# Minibinder interface with a Cro/Cl family transcriptional regulator

Target, a Cro/Cl family transcriptional regulator from Xanthomonadales: MDIHPITKAEAIAAYGGNASALARALGITPSAIYQWPEGPVAEVHALKLRFVLKPDVFGQMGQGTGSEAA

Starting binder: SEFDAAKTLRNIELYVDQYRPTYGPSVLRSLKRIVRREFRRGRVKSKDDLSDVIDDIMFAYYKLLRKRGLPIPPNFSYLRDKAVAEEAAAAQ

The two are predicted to dock like this:
């Protein structure tokens, strides 16, 4: 499968390294994010990042990473 | 930037195509039908609506895979606890 998985590090980086900001956007606690394993995030979070929160960063369609939409 | 629900639905359906090698075309059609159903049910008009609908989509996917005895990808395992809790509540 060619779609690049969104990792924990990438999700946090999209929010300027601010896990609290990411948590607020996903509707979860920062503690929950700190407990995530390294590597690909849960698919529910990946879908929210790709299609709701950061489509300009993560919204690719069958190919590479998405481009800025704004 | 304006939220376009119809375009977003199409883009999510295209994203679902990544599951074709794992589950085949019949299951893939069912996954896409779940996406369309939940968009309609949730009356998706904004990003906030979509966020809630994504939760419903993922849970419906998990239940479909579980019911058919299909492999559950590792990044779906978080839903096992939710499904067990929902079944326990329904059983009283």
């Amino acid at each position: 499968m060619d779609i690049h998985p969104i990792t924990k590090a990438e999700a946090i980086a999209a929010y300027g390294g601010n896990a609290s900001a990411l948590a607020r956007a996903l509707g979860i606690t920062p503690s929950a994010i700190y407990q995530w394993p390294e590597g690909p995030v849960a698919e529910v979070h990946a879908l929210k990042l790709r299609f709701v929160l950061k489509p300009d960063v993560f919204g690719q369609m069958g190919q590479g990473t998405g481009s800025e939409a704004a | 930037s304006e939220f376009d629900a119809a375009k977003t639905l199409r883009n999510i359906e295209l994203y679902v195509d990544q599951y074709r090698p794992t589950y085949g075309p019949s299951v893939l059609r069912s996954l896409k039908r779940i996406v369309r159903r939940e968009f309609r049910r949730g009356r998706v008009k904004s990003k906030d609506d979509l966020s809630d609908v994504i939760d419903d989509i993922m849970f419906a996917y998990y239940k479909l895979l579980r019911k058919r005895g299909l492999p559950i990808p590792p990044n779906f395992s978080y839903l096992r606890d939710k499904a067990v809790a929902e079944e326990a509540a329904a059983a009283q």

All structures and outcomes described here were computed from models of the binding interface, and none was measured.

## Binder helix 1 and the loop

The first candidate was N11H/Y19F/P21A. Binder N11 lay against target F51, Y19 hydrogen-bonded to target E43, and P21 had no steady contact. In the predictions, these swaps were likely a large setback. The binder could not be placed with confidence, so contacts offered no explanation, although phenylalanine lacks the hydroxyl that bonded to E43.

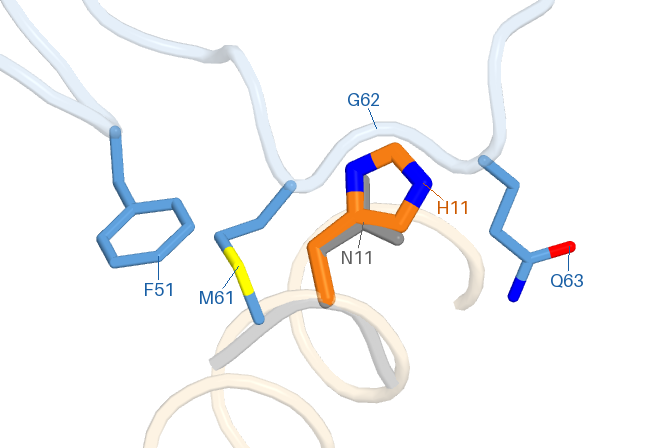
N11H near target F51 and M61, with the old side chain gray, the new one orange and target residues blue. Only one of the repeated predictions is pictured each time, with dashes for its possible hydrogen bonds; the text follows the consensus of the predictions, so the two can differ.

N11Q/Y19F/F76A changed the binder's contact with target F51 (N11) and its contacts with target E43 (Y19 and F76). This variant was predicted to perform worse than the current lead, still the starting design. Q11 kept F51, F19 merely rested against E43, and A76 grazed target A42. The pose moved, and binder Y15 and the N75 backbone also lost hydrogen bonds to E43, which probably left that carboxylate poorly satisfied.

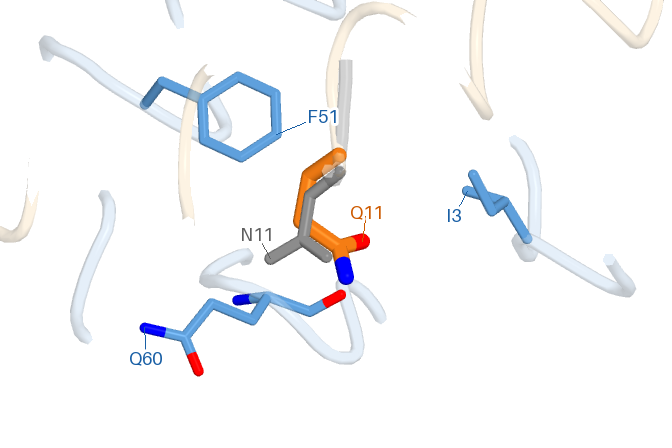
N11Q with target I3, F51 and Q60, the old binder overlaid on the new pose.

In Q18M/K47S/F76E, the original side chains touched target I3, V52 and E43, respectively. The swaps appeared to compromise predicted binding. M18 stayed on I3, E76 moved to target A42, and binder L79 reached target V44. However, the short S47 hardly reached V52 and binder N75 lost its backbone bond to E43, either of which may have outweighed the gain.

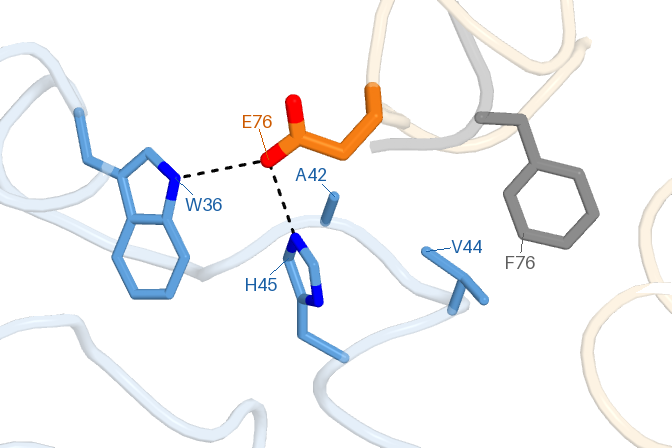
F76E with target W36, A42, V44 and H45, the old binder overlaid on the new pose.

Q18S/N75S replaced binder Q18, beside target I3, and N75, which bonded to target E43 through both backbone and side chain. The computed result was likely a wash. S18 still met I3, while S75 kept the backbone bond and leaned on target A42. The asparagine's side-chain bond therefore seemed dispensable.

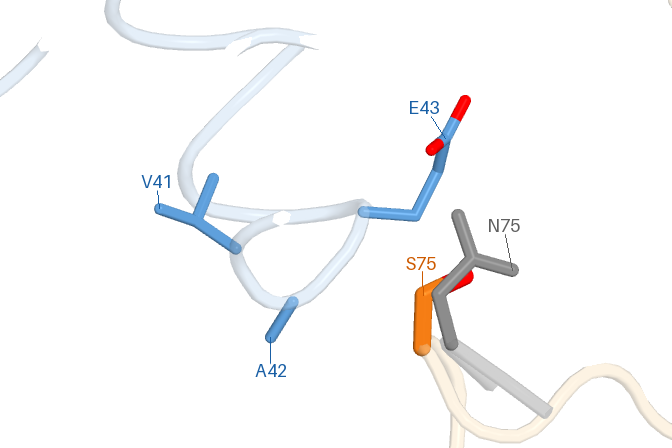
N75S with target V41, A42 and E43.

K47Y/F76L/Y78F altered binder residues resting on target V52, E43 and V44, respectively. The modelled variant performed far worse than the current lead. Y47 spread over target V52 and P55, but L76 lost steady contact and F78 only brushed V44. Binder N75 again lost its backbone bond to E43, suggesting that extra contact at position 47 could not offset a loosened loop.

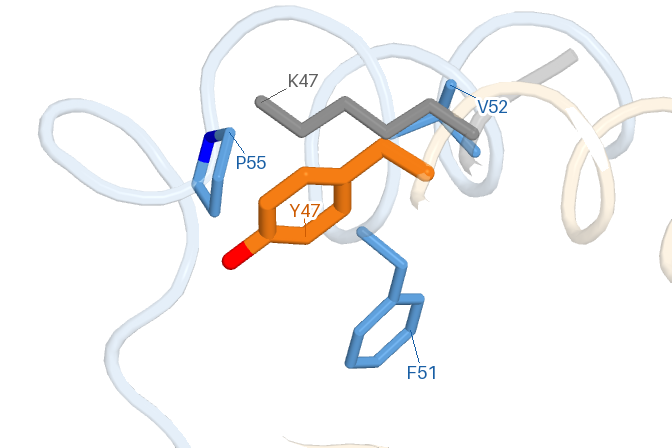
K47Y with target F51, V52 and P55.

## Binder helix 3

Y61W/I72M changed binder positions in helix 3 and the loop that had no steady target contact. The pair appeared to boost predicted binding and became the current lead. W61 reached target L47, while M72 stayed clear of the target. The larger indole plausibly extended the hydrophobic cover of L47, though neither swap was tested alone.

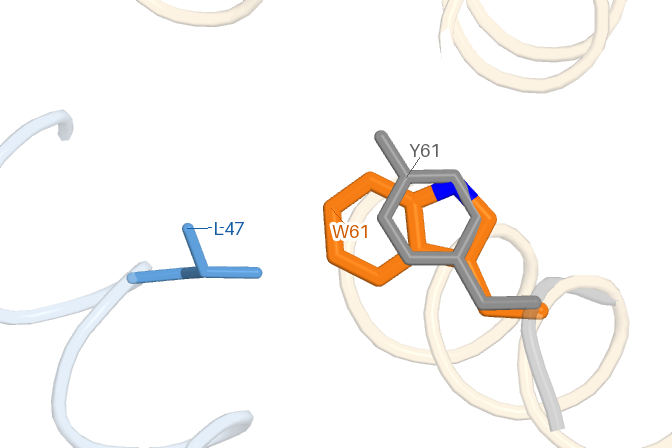
Y61W with target L47.

Next came S51Q/D55W. Binder S51 skimmed target K48 and V52, and D55 formed a salt bridge with K48. This was likely a major setback for predicted binding. Q51 made fuller contact with K48 and V52, but W55 lay against target V44 and the pose changed. Replacing the lysine's charge partner with a bulky ring was a plausible cause.

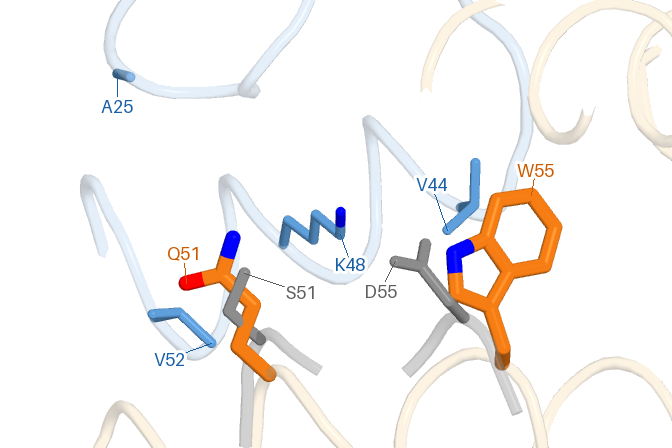
S51Q/D55W with target A25, V44, K48 and V52.

D17E/S51D revisited S51, at the fringe of target K48 and V52, together with binder D17, which had no stable contact. The variant was computed to be on par with the current lead and was not kept. E17 remained off the interface, D51 formed a salt bridge with K48, and binder L14 touched target M61. With D55 already available to K48, another acid may have added little.

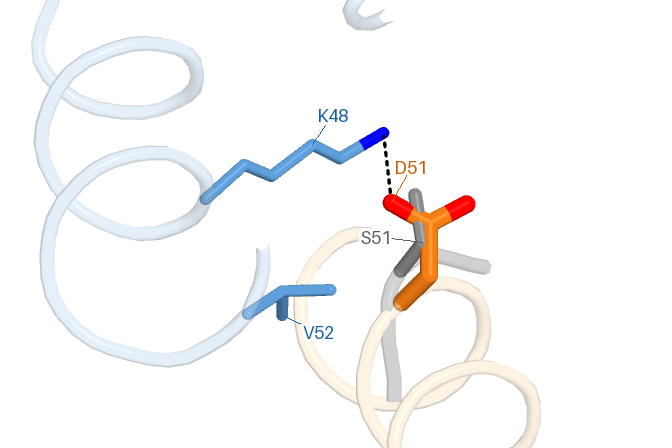
S51D with target K48 and V52.

In K47Q/L50Q, binder K47 had rested on target V52, and L50 on both target F51 and V52. Predicted binding appeared to suffer greatly. Q47 added a hydrogen bond to the V52 backbone and binder S51 settled against target K48, but Q50 lost F51. A polar amide was probably a poor substitute for leucine on this hydrophobic patch.

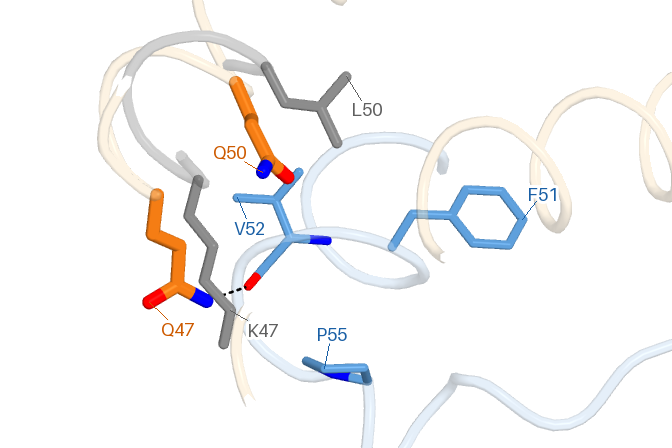
K47Q/L50Q with target F51, V52 and P55.

Q18N/L50F/I54L replaced binder Q18 (on target I3), L50 (on target F51 and V52) and I54 (on target L47 and K48). The models marked it as a likely large setback. They gave no reliable placement, so the cause stayed unclear. Positions 50 and 54 both remained hydrophobic, hinting that shape mattered too.

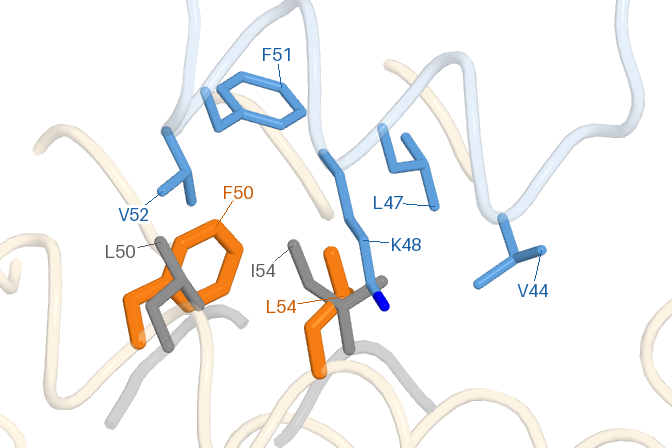
L50F/I54L with target V44, L47, K48, F51 and V52.

D17K/L50I/M58H involved the non-contacting binder D17, L50 on target F51 and V52, and M58, which spanned target E43, V44 and L47. This variant's predicted performance fell far below the current lead's. K17 made no steady contact, I50 lost F51, and H58 lost L47. Beta-branched isoleucine and the more polar histidine apparently covered the hydrophobic face less well than leucine and flexible methionine.

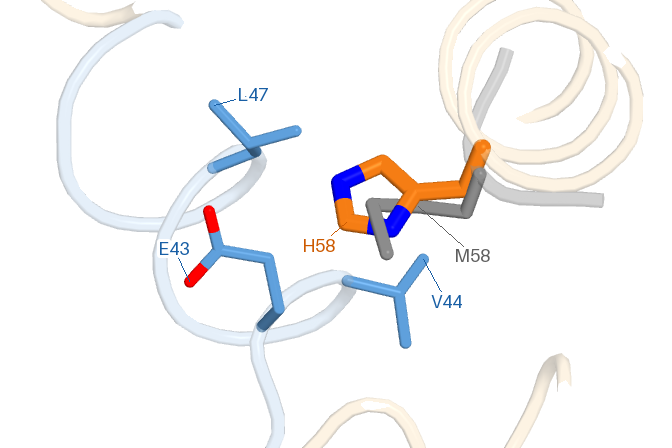
M58H with target E43, V44 and L47.

## The binder loop and helix 4

D55E/N75G changed the binder's salt bridge to target K48 and its N75, which lay against target A42 and E43 and hydrogen-bonded to the latter. The pair appeared to weaken binding in the models. E55 preserved the salt bridge, whereas G75 lost the hydrogen bonds and kept only faint contact. Since serine had been tolerated there, glycine's flexibility may have unsettled the loop.

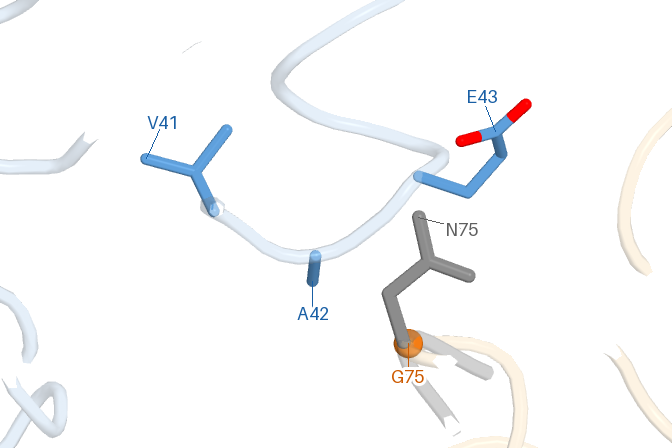
N75G with target V41, A42 and E43.

D52K/F76D reversed the charge of binder D52, which had no steady contact, and replaced F76, which rested on target E43. It was likely an improvement in predicted binding, and it became the current lead. K52 stayed off the target, D76 met target A42, and the pose shifted. Binder P73 now lay against E43, while P74 touched target P40 and took over the backbone bond to E43 from N75. Binder Y15 lost target M61, and N75 drew back from A42. Candidates with alanine, glutamate or leucine at 76 had lost the N75 backbone bond without this replacement, so the reseated loop may explain the difference.

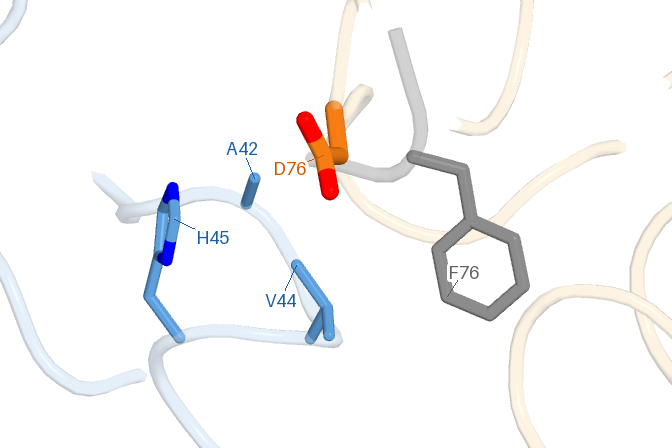
F76D with target A42, V44 and H45, the old binder overlaid on the new pose.

L50F/L79R changed binder L50, on target F51 and V52, and L79, which lacked steady contact. The variant performed worse than the current lead in the predictions. F50 kept both partners, and R79 stretched across target W36, P37, P40, V41 and A42. As the pose moved, binder N75 and D76 bonded to target E43, but P74 lost its backbone bond and its hold on P40. The broad arginine contact may have displaced the loop, or the phenylalanine may have fitted poorly.

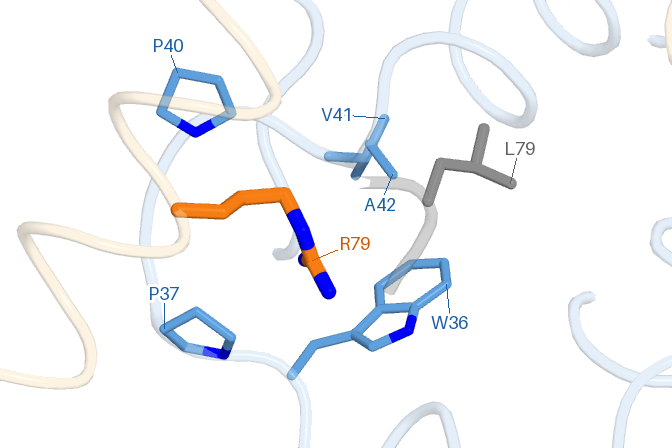
L79R with target W36, P37, P40, V41 and A42, the old binder overlaid on the new pose.

In Q18N/N75M/A83L, binder Q18 had touched target I3, N75 by now only grazed target A42, and A83 had no stable contact. These swaps appeared to strengthen predicted binding and were carried forward. Each new residue behaved much like the old one, while binder P74 lost target P40 and D76 lost A42, so the contacts did not explain the gain. Q18N was evidently tolerable, making it a less likely culprit in Q18N/L50F/I54L.

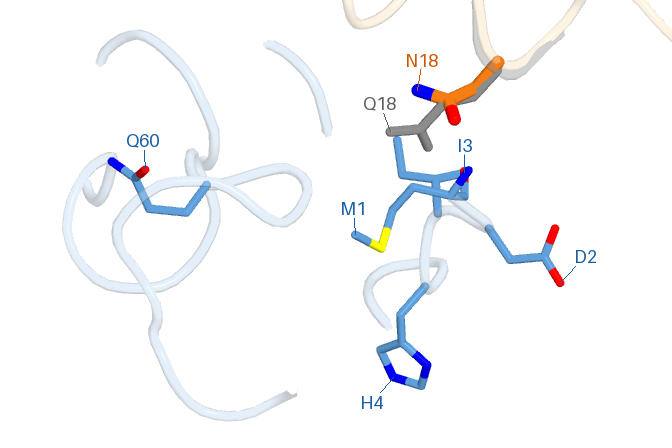
Q18N with target M1, D2, I3, H4 and Q60.

Y78A/D81R changed binder helix 4, where neither residue held a steady target contact in the current lead. The prediction was a likely wash, and the swaps were not kept. A78 and R81 also stayed off the target, which probably explained their small effect.

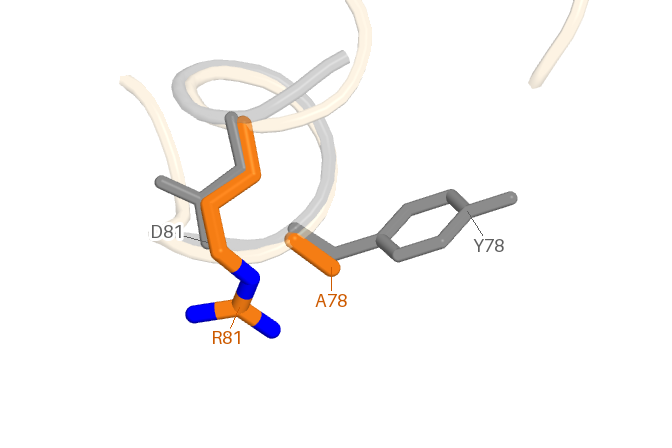
Y78A/D81R, with no target residue near enough to be drawn.

## What the predictions favored

The best design carried Q18N/D52K/Y61W/I72M/N75M/F76D/A83L. It had a confidently modelled interface and was predicted to be far better than the start.

Final binder: SEFDAAKTLRNIELYVDNYRPTYGPSVLRSLKRIVRREFRRGRVKSKDDLSKVIDDIMFAWYKLLRKRGLPMPPMDSYLRDKLVAEEAAAAQ

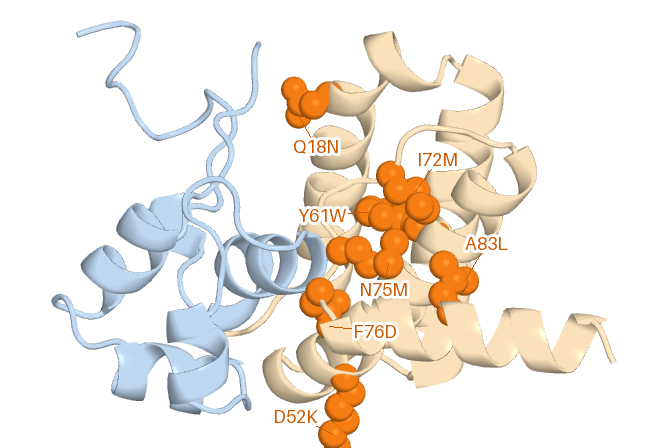
The final complex, with the target pale blue, the binder pale orange and side chains that differ from the start as orange spheres.

The predictions favored close hydrophobic cover of target V44, L47, F51 and V52. Binder L50, I54 and M58 supplied its center, flanked by I12, W61 and L79. Every candidate that replaced L50, I54 or M58 did worse, even with another hydrophobic residue, although other swaps always came along. Binder K47 covered V52 and, in the final model, bonded to its backbone.

Target E43 was best served by hydrogen bonds from binder Y15, Y19 and the loop backbone, finally at P74, with aspartate at 76 accompanying that arrangement. Y15 also spanned target I3, L47, R50, F51 and M61. Target K48 favored an acid at binder position 55, with no evident benefit from another at 51. Binder positions 18 and 78 were more permissive, the latter once it had left the interface.

The models argued against removing the Y19 hydroxyl, putting polar residues at binder positions 50 or 58, bulk at 55 or glycine at 75, and gaining peripheral contacts at the expense of the loop's backbone bond to target E43.